# Shaping a minibinder for gamma-glutamylcyclotransferase

The binder covers a patch of helices and loops on a bacterial gamma-glutamylcyclotransferase, a surface where arginines and a lysine mix with small and nonpolar residues. All structures and binding changes here are computational predictions, not observations.

Target sequence: MRYFAYGSNLDPRQMATRCPTSSFLARALLRAHALAFTRWSPRRSCGVADIVPRADADVWGVVYELSAAEAKGLDGYEGYVHARSTNGYRRTTKTVYADGDIDAPLEVMTYEVCTPSVDPLRPSAAYLQHILDGAAHWALPAAYQRALSEIRVSDPA

Starting binder, 86 residues: MLSLKELLDKAIPLVERMAREGVRPFDMAELTDLVEAVFEQATPQEIADIQEAFSELGSVDPPNQEEFKEYAGKLLEVLRRVRAAQ

Here is the predicted structure of the unmutated complex.
């Protein structure tokens, strides 16, 4: 299964623990979406990552190849139970572009928030650091990394 | 097809070990399958309680095994309460 990571699973240390047999396929661009923080995590005491439609924005991430068992485990880490409307996240299919090349489309699975918060949420510094570390590790575009570093974080709990 | 009682009797020992020892490779895959099967038979309130604890457990960063054990313990309490009502 091709999986597009845009949040904390960009961090290769976290991803190696969650999906130890996964392999990197490509850096990839999701067009016409913005990175947002629309789900409250009680354990993290912060907003956590989502992708929302937005015509004038794009999201960078990475595509991993997962086994079926690894995809099932990843569902557990995302709090997704098959076909439940009460999930925090749901599976969705997107087209992404390998290295931003419009001529290199990939069909991928990713997770999106089922019920985005109507109130604005912010990531914690610690949570955002997973995204920043992953973006640096995979050498996502410098302009994208700079935009990530400008994201306002929540106050310390 | 396993009953709700039988499914919980499979899930509880798995979560007990996770609470004692932390997460091993593919433990979350096995647990997710059991939770899915439980939700096919559980009441709406039982589903809500289990899903809340399961979702919080999933949010723990795996390198943090002590925090993972703590949240596995919280899920274990919920599963035991639901099992006792069967």
């Amino acid at each position: 299964m091709r999986y597009f990571a845009y949040g904390s699973n960009l961090d290769p240390r976290q991803m190696a623990t969650r999906c130890p047999t996964s392999s990197f396929l490509a850096r990839a661009l999701l067009r016409a979406h913005a990175l947002a923080f629309t789900r409250w995590s009680p354990r993290r005491s912060c907003g956590v990552a989502d992708i929302v439609p937005r015509a004038d924005a794009d999201v960078w991430g990475v595509v991993y190849e997962l086994s079926a068992a690894e995809a099932k485990g990843l569902d557990g880490y995302e709090g997704y139970v098959h076909a439940r409307s009460t999930n925090g996240y749901r599976r969705t299919t997107k087209t992404v572009y390998a290295d931003g090349d419009i001529d290199a489309p990939l069909e991928v699975m990713t997770y999106e928030v089922c019920t985005p918060s109507v109130d604005p949420l912010r990531p914690s510094a610690a949570y955002l650091q997973h995204i920043l570390d992953g973006a640096a590790h995979w050498a996502l575009p410098a302009a994208y990394q700079r935009a990530l570093s400008e994201i306002r974080v929540s106050d310390p709990a | 097809m396993l009953s709700l009682k039988e499914l919980l009797d499979k899930a509880i020992p798995l979560v007990e070990r996770m609470a004692r020892e932390g997460v091993r490779p593919f433990d979350m895959a096995e647990l997710t399958d059991l939770v899915e099967a439980v939700f096919e038979q559980a009441t709406p309130q039982e589903i809500a309680d289990i899903q809340e604890a399961f979702s919080e457990l999933g949010s723990v960063d795996p390198p943090n095994q002590e925090e993972f054990k703590e949240y596995a313990g919280k899920l274990l309490e919920v599963l035991r309460r639901v099992r006792a009502a069967q």

Each design edits the reference, meaning the best binder so far. Edited positions always belong to the binder.

## Helices 2 and 3

Q: What is the call on A29G/E36D/S55K: keep, cut or indifferent?

A: Cut; predicted binding worsens. In helix 2, G29 barely reaches target K72, which alanine rested against. The shorter D36 keeps the salt bridge to K72 but loses packing on target V81 and H82 and a hydrogen bond to the H82 backbone. New contacts from K55, in helix 3, to target G79 and T86 apparently do not compensate.

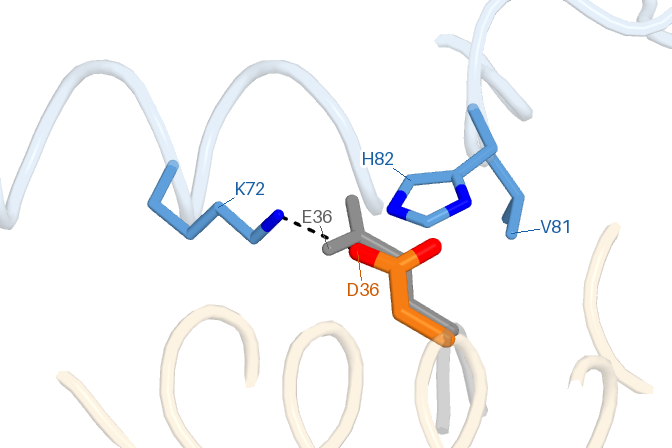
E36D beside target K72, V81 and H82, with the old side chain gray, the new one orange and target residues blue, as in the other close-ups. Each close-up shows one of several predicted models, with close polar atoms joined by dashes; the text goes by what most predictions agree on, which may be fewer bonds.

Q: Would swapping the reference for T32V/G58D improve predicted binding?

A: No, it is a large setback, with no reliable placement on the target. T32 packed against target K72, while G58, in helix 3, lay near target R18, G76 and Y77. Aspartate may not fit where glycine did, but neither edit is isolated.

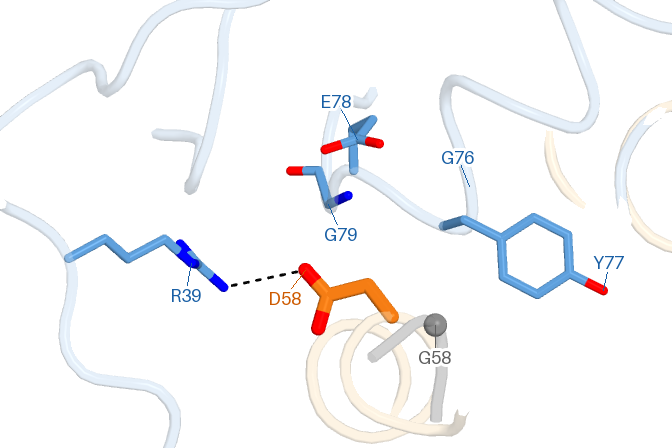
G58D near target R39, G76 and Y77.

Q: What impact does M28F/E36L/D61S have on predicted binding strength?

A: It falls sharply, and the pose becomes uncertain. M28, in helix 2, lay over target G73, G76 and Y77, where a rigid ring may fit poorly. Leucine and serine also cannot make the salt bridges that E36 and loop residue D61 formed with target K72 and R44, respectively. Any of these could contribute.

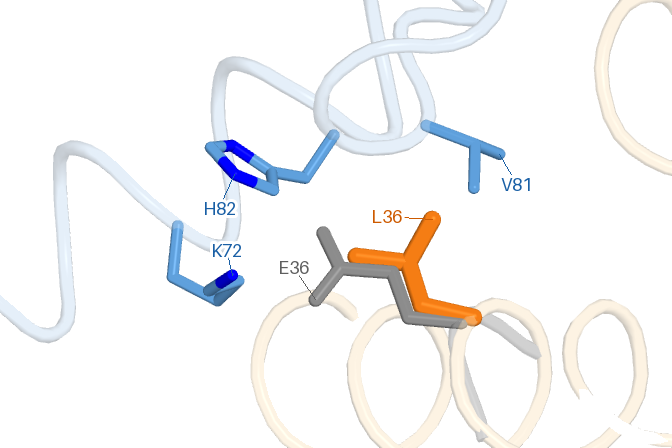
E36L, laid onto the earlier design's pose, beside target K72, V81 and H82.

Q: Is T32K one to keep, cut or shrug at?

A: Cut; modelled binding is far worse. Where threonine rested on target K72, lysine also reaches target Y80 and forms a salt bridge with D75. However, binder E36 loses its bridge to K72, and M28 leaves target G73. A long, positive side chain beside the target's lysine probably unsettles its neighbors.

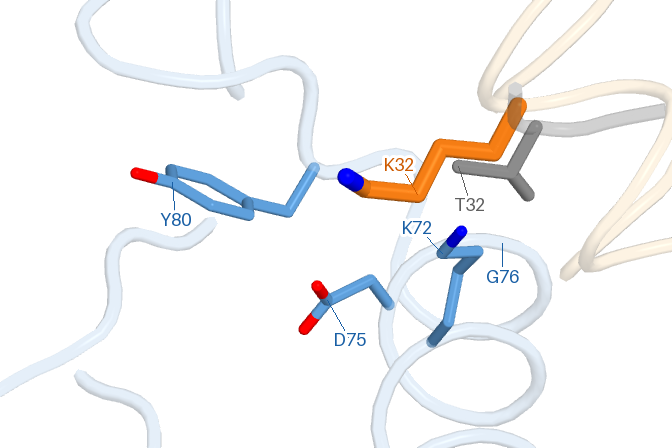
T32K among target K72, D75, G76 and Y80.

Q: Would E30R be a predicted improvement on the reference?

A: No, it is a lateral change, so the reference stays. Neither side chain at this helix 2 position steadily touches the target, which may be why reversing the charge matters so little.

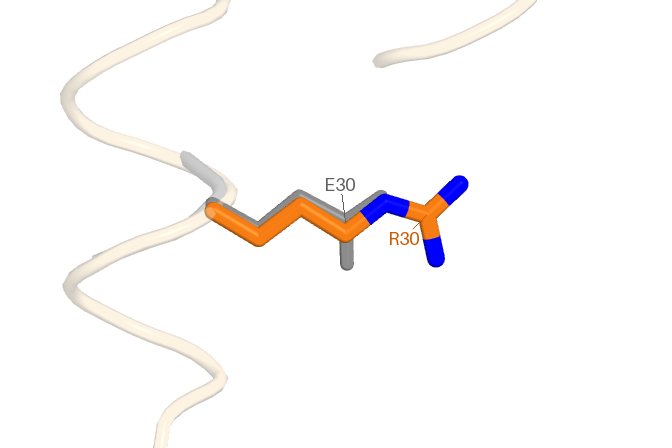
E30R, with no target residue close enough to draw.

Q: How does F39V/I47Q/S59F affect computed binding strength?

A: It drops steeply, leaving no trustworthy pose. F39, in helix 2, covered target V81 and R84, and I47, in helix 3, also leaned on R84. S59 hydrogen-bonded to target R43 and, through its backbone, to both R43 and R44. Reduced nonpolar packing and a bulky ring replacing serine are both plausible causes.

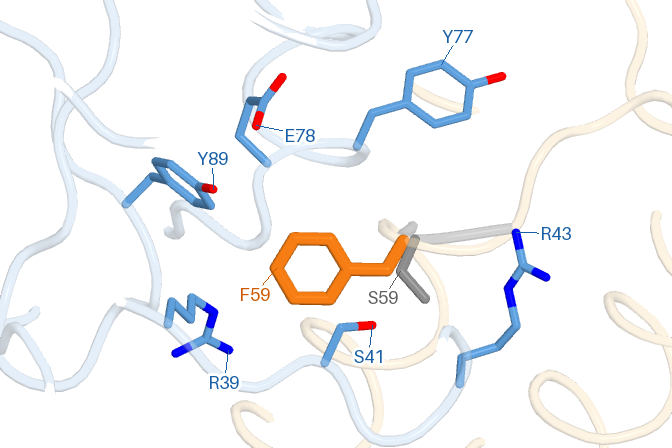
S59F near target R39, S41, R43 and Y77.

## Around the loop between helices 3 and 4

Q: Keep, cut or indifferent on N64D?

A: Keep; predicted binding improves, and this becomes the reference. Neither residue at this loop position makes steady contact with the target, so contacts do not explain the gain. Added negative charge might suit the arginine-rich surface from a distance.

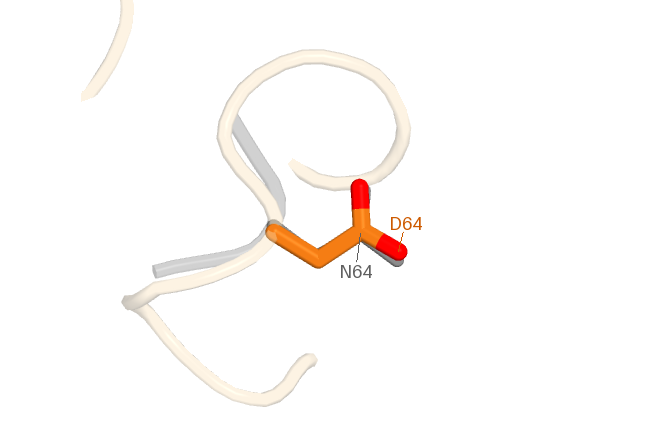
N64D, with no target residue within drawing range.

Q: Would replacing the reference with L2E/D61H/P62Q improve modelled binding?

A: Yes, an improvement, and all three edits carry forward. Position 2 makes no steady target contact in either form. H61 gives up aspartate's salt bridge with target R44, stays against H130, and hydrogen-bonds to D11 and Q14. Proline 62 packed on target T17, R18 and Y77; glutamine rests on Q14 and T17, with a backbone hydrogen bond to Q14 that proline, lacking an amide hydrogen, could not donate. This polar network may explain the gain, though the edits share the credit.

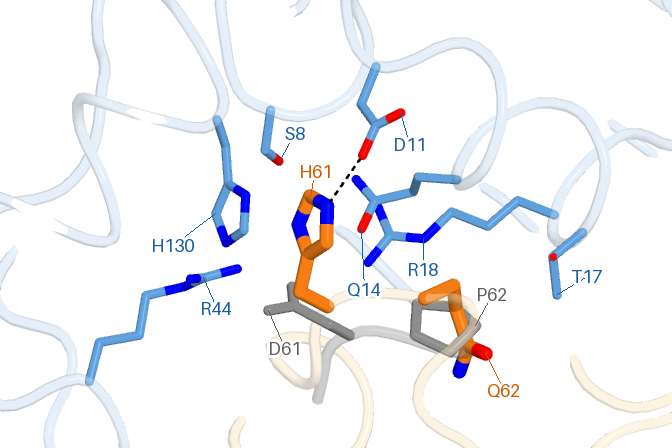
D61H/P62Q near target D11, Q14, T17, R18, R44 and H130.

Q: What does Q51E/H61G do to predicted binding strength?

A: It decreases greatly. Q51, in helix 3, hydrogen-bonded to target T86 and N87, whereas E51 here only grazes R84 and T86. G61 has no side chain to replace histidine's contacts with target D11, Q14 and H130, and it may loosen the loop.

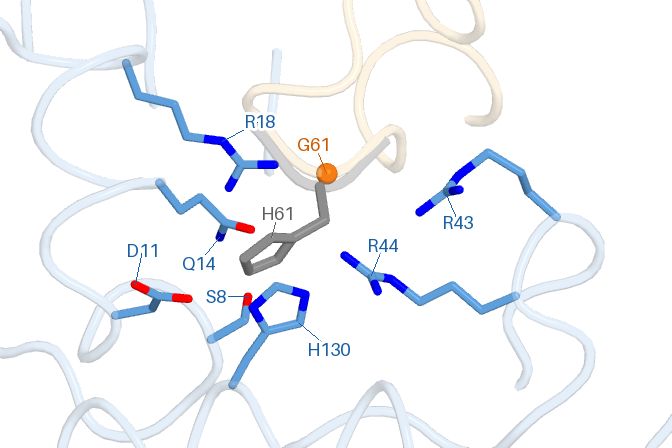
H61G near target D11, Q14, R44 and H130.

Q: What is the verdict on D33E/Q65L: keep, cut or indifferent?

A: Cut; computed binding is much worse. E33, in helix 2, still lies against target K72 but lacks aspartate's salt bridge. L65, in helix 4, loses glutamine's faint touch on target T17, and binder F26 leaves target E70. These modest shifts do not clearly explain so large a drop.

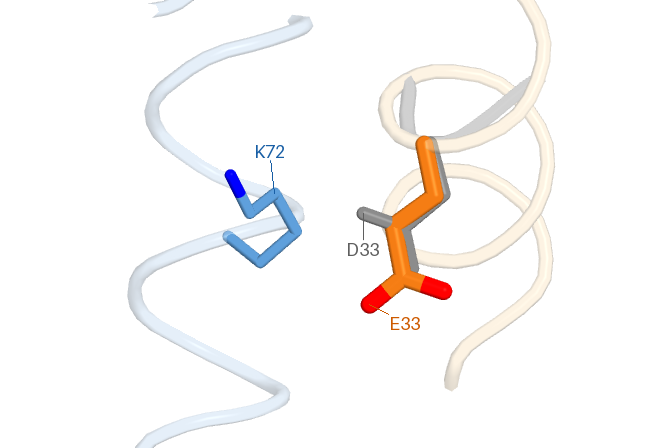
D33E beside target K72.

Q: Would trading the reference for S59H/Y71F help predicted binding?

A: No, it is a major setback, and the model cannot settle on a pose. Both S59 and Y71, in helix 4, contacted target R43. Rings at position 59 have now twice accompanied this result, suggesting limited room, although losing the tyrosine hydroxyl could also matter.

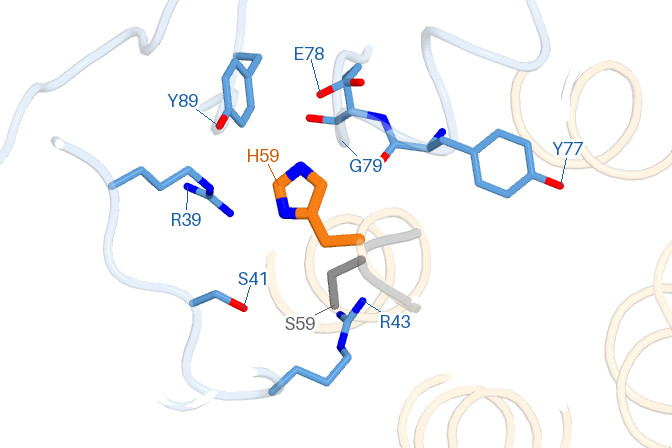
S59H near target R39, S41, R43 and Y77.

Q: What is the impact of P63K on modelled binding strength?

A: It falls a long way. Loop residue P63 packed against target R13, and lysine puts a like charge there instead. Binder V60 and H61 also lose hydrogen bonds to target R18 and D11, respectively. Proline probably helps hold the loop in shape.

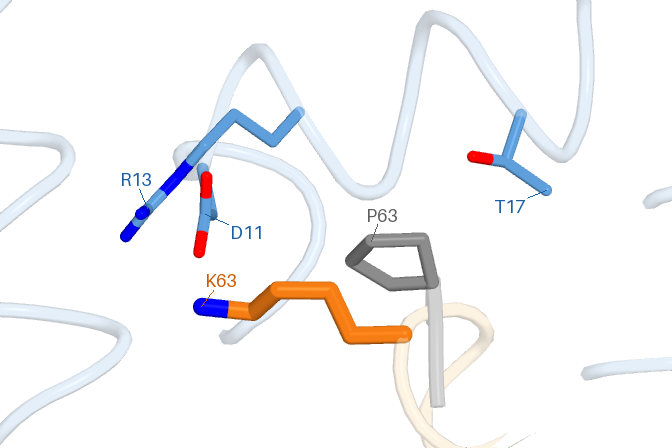
P63K near target D11, R13 and T17.

## Along helices 2 and 3 and the adjoining loop

Q: Should we keep, cut or stay neutral on E36W/P63N?

A: Cut; predicted binding worsens greatly. W36 spreads over target K72, D75, Y80, V81 and H82 but cannot form glutamate's salt bridge. N63 still touches target R13, without proline's rigidity. Binder M28 and F39 slip from target G73 and R84, so the broader contact may come at the expense of overall fit.

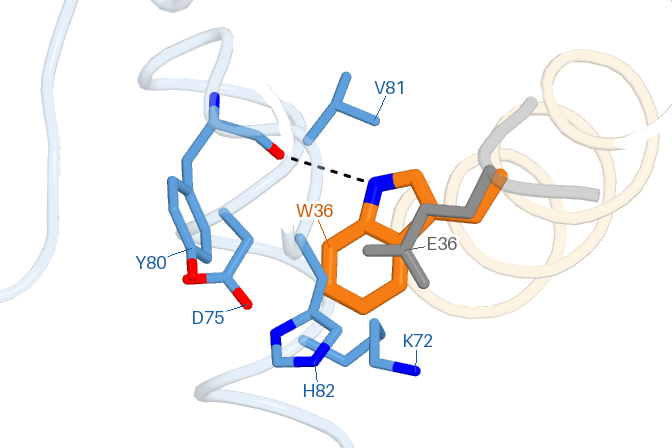
E36W against target K72, D75, Y80, V81 and H82.

Q: Would V60W improve on the reference's computed binding?

A: No, it is a large setback. Valine rested on target R43, whereas tryptophan packs on T17 and Y77. The backbone hydrogen bond to target R18 survives, but binder S59 loses its backbone bond to R43, and H61 its bond to target D11. The large ring seems to displace the loop.

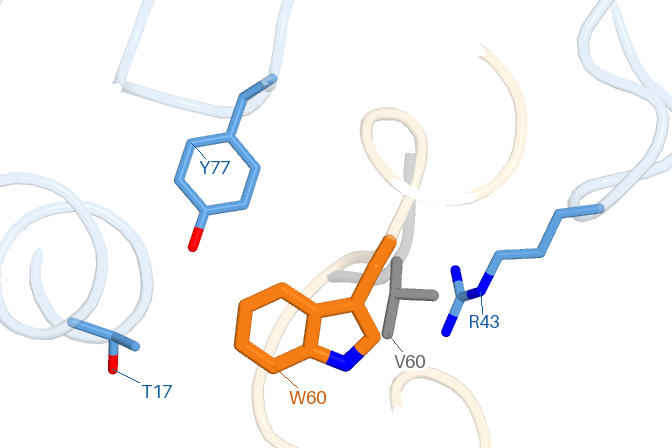
V60W among target T17, R43 and Y77.

Q: How does D33E/Q51E change predicted binding strength?

A: It increases, and both edits are kept. E33 again rests on target K72 without a salt bridge. E51 gives up the hydrogen bonds to target T86 and N87 and this time forms a salt bridge with R84, a plausible source of the gain. Each edit appeared earlier in a much weaker design, which points toward H61G and Q65L as the liabilities there, though edits can interact.

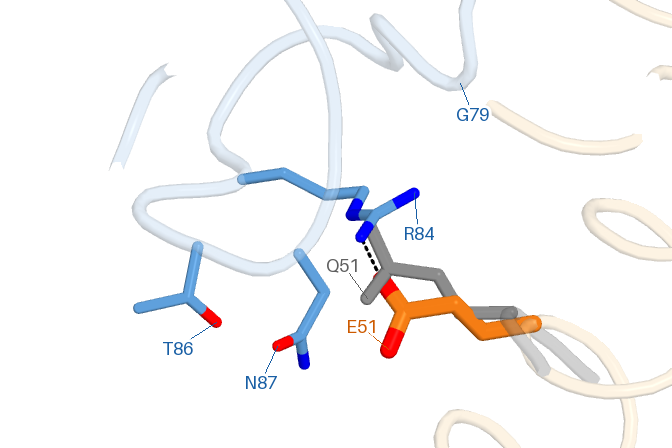
Q51E near target R84, T86 and N87.

## The whole interface

The best design carries L2E/D33E/Q51E/D61H/P62Q/N64D. Its predicted binding is far better than that of the start, and its interface is modelled with confidence.

Final binder: MESLKELLDKAIPLVERMAREGVRPFDMAELTELVEAVFEQATPQEIADIEEAFSELGSVHQPDQEEFKEYAGKLLEVLRRVRAAQ

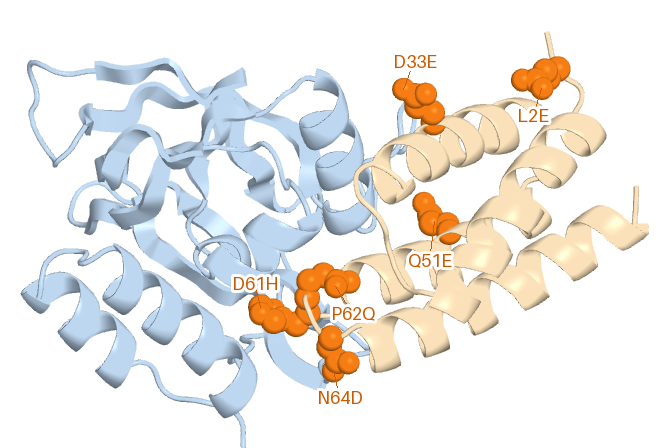
The final complex, with the target pale blue, the binder pale orange and side chains that differ from the start as orange spheres.

The predictions favor acidic binder residues facing the target's positive charges: E36 at K72, E51 at R84 and E67 at R43. They also favor retaining nonpolar contacts, with binder M28 on target G73 and Y77, and F39 and F54 around V81, although F54 and E67 were never varied.

In and near the loop, the preferred binder has small residues at 58 and 59, valine at 60, polar H61 and Q62 facing target Q14, proline at 63 against target R13, and aspartate at 64.

The predictions argue against lysine at binder positions 32 and 63, and against tryptophan at 60. Less certainly, because other edits came along, they disfavor rings at 59, glycine at 61 and replacing E36.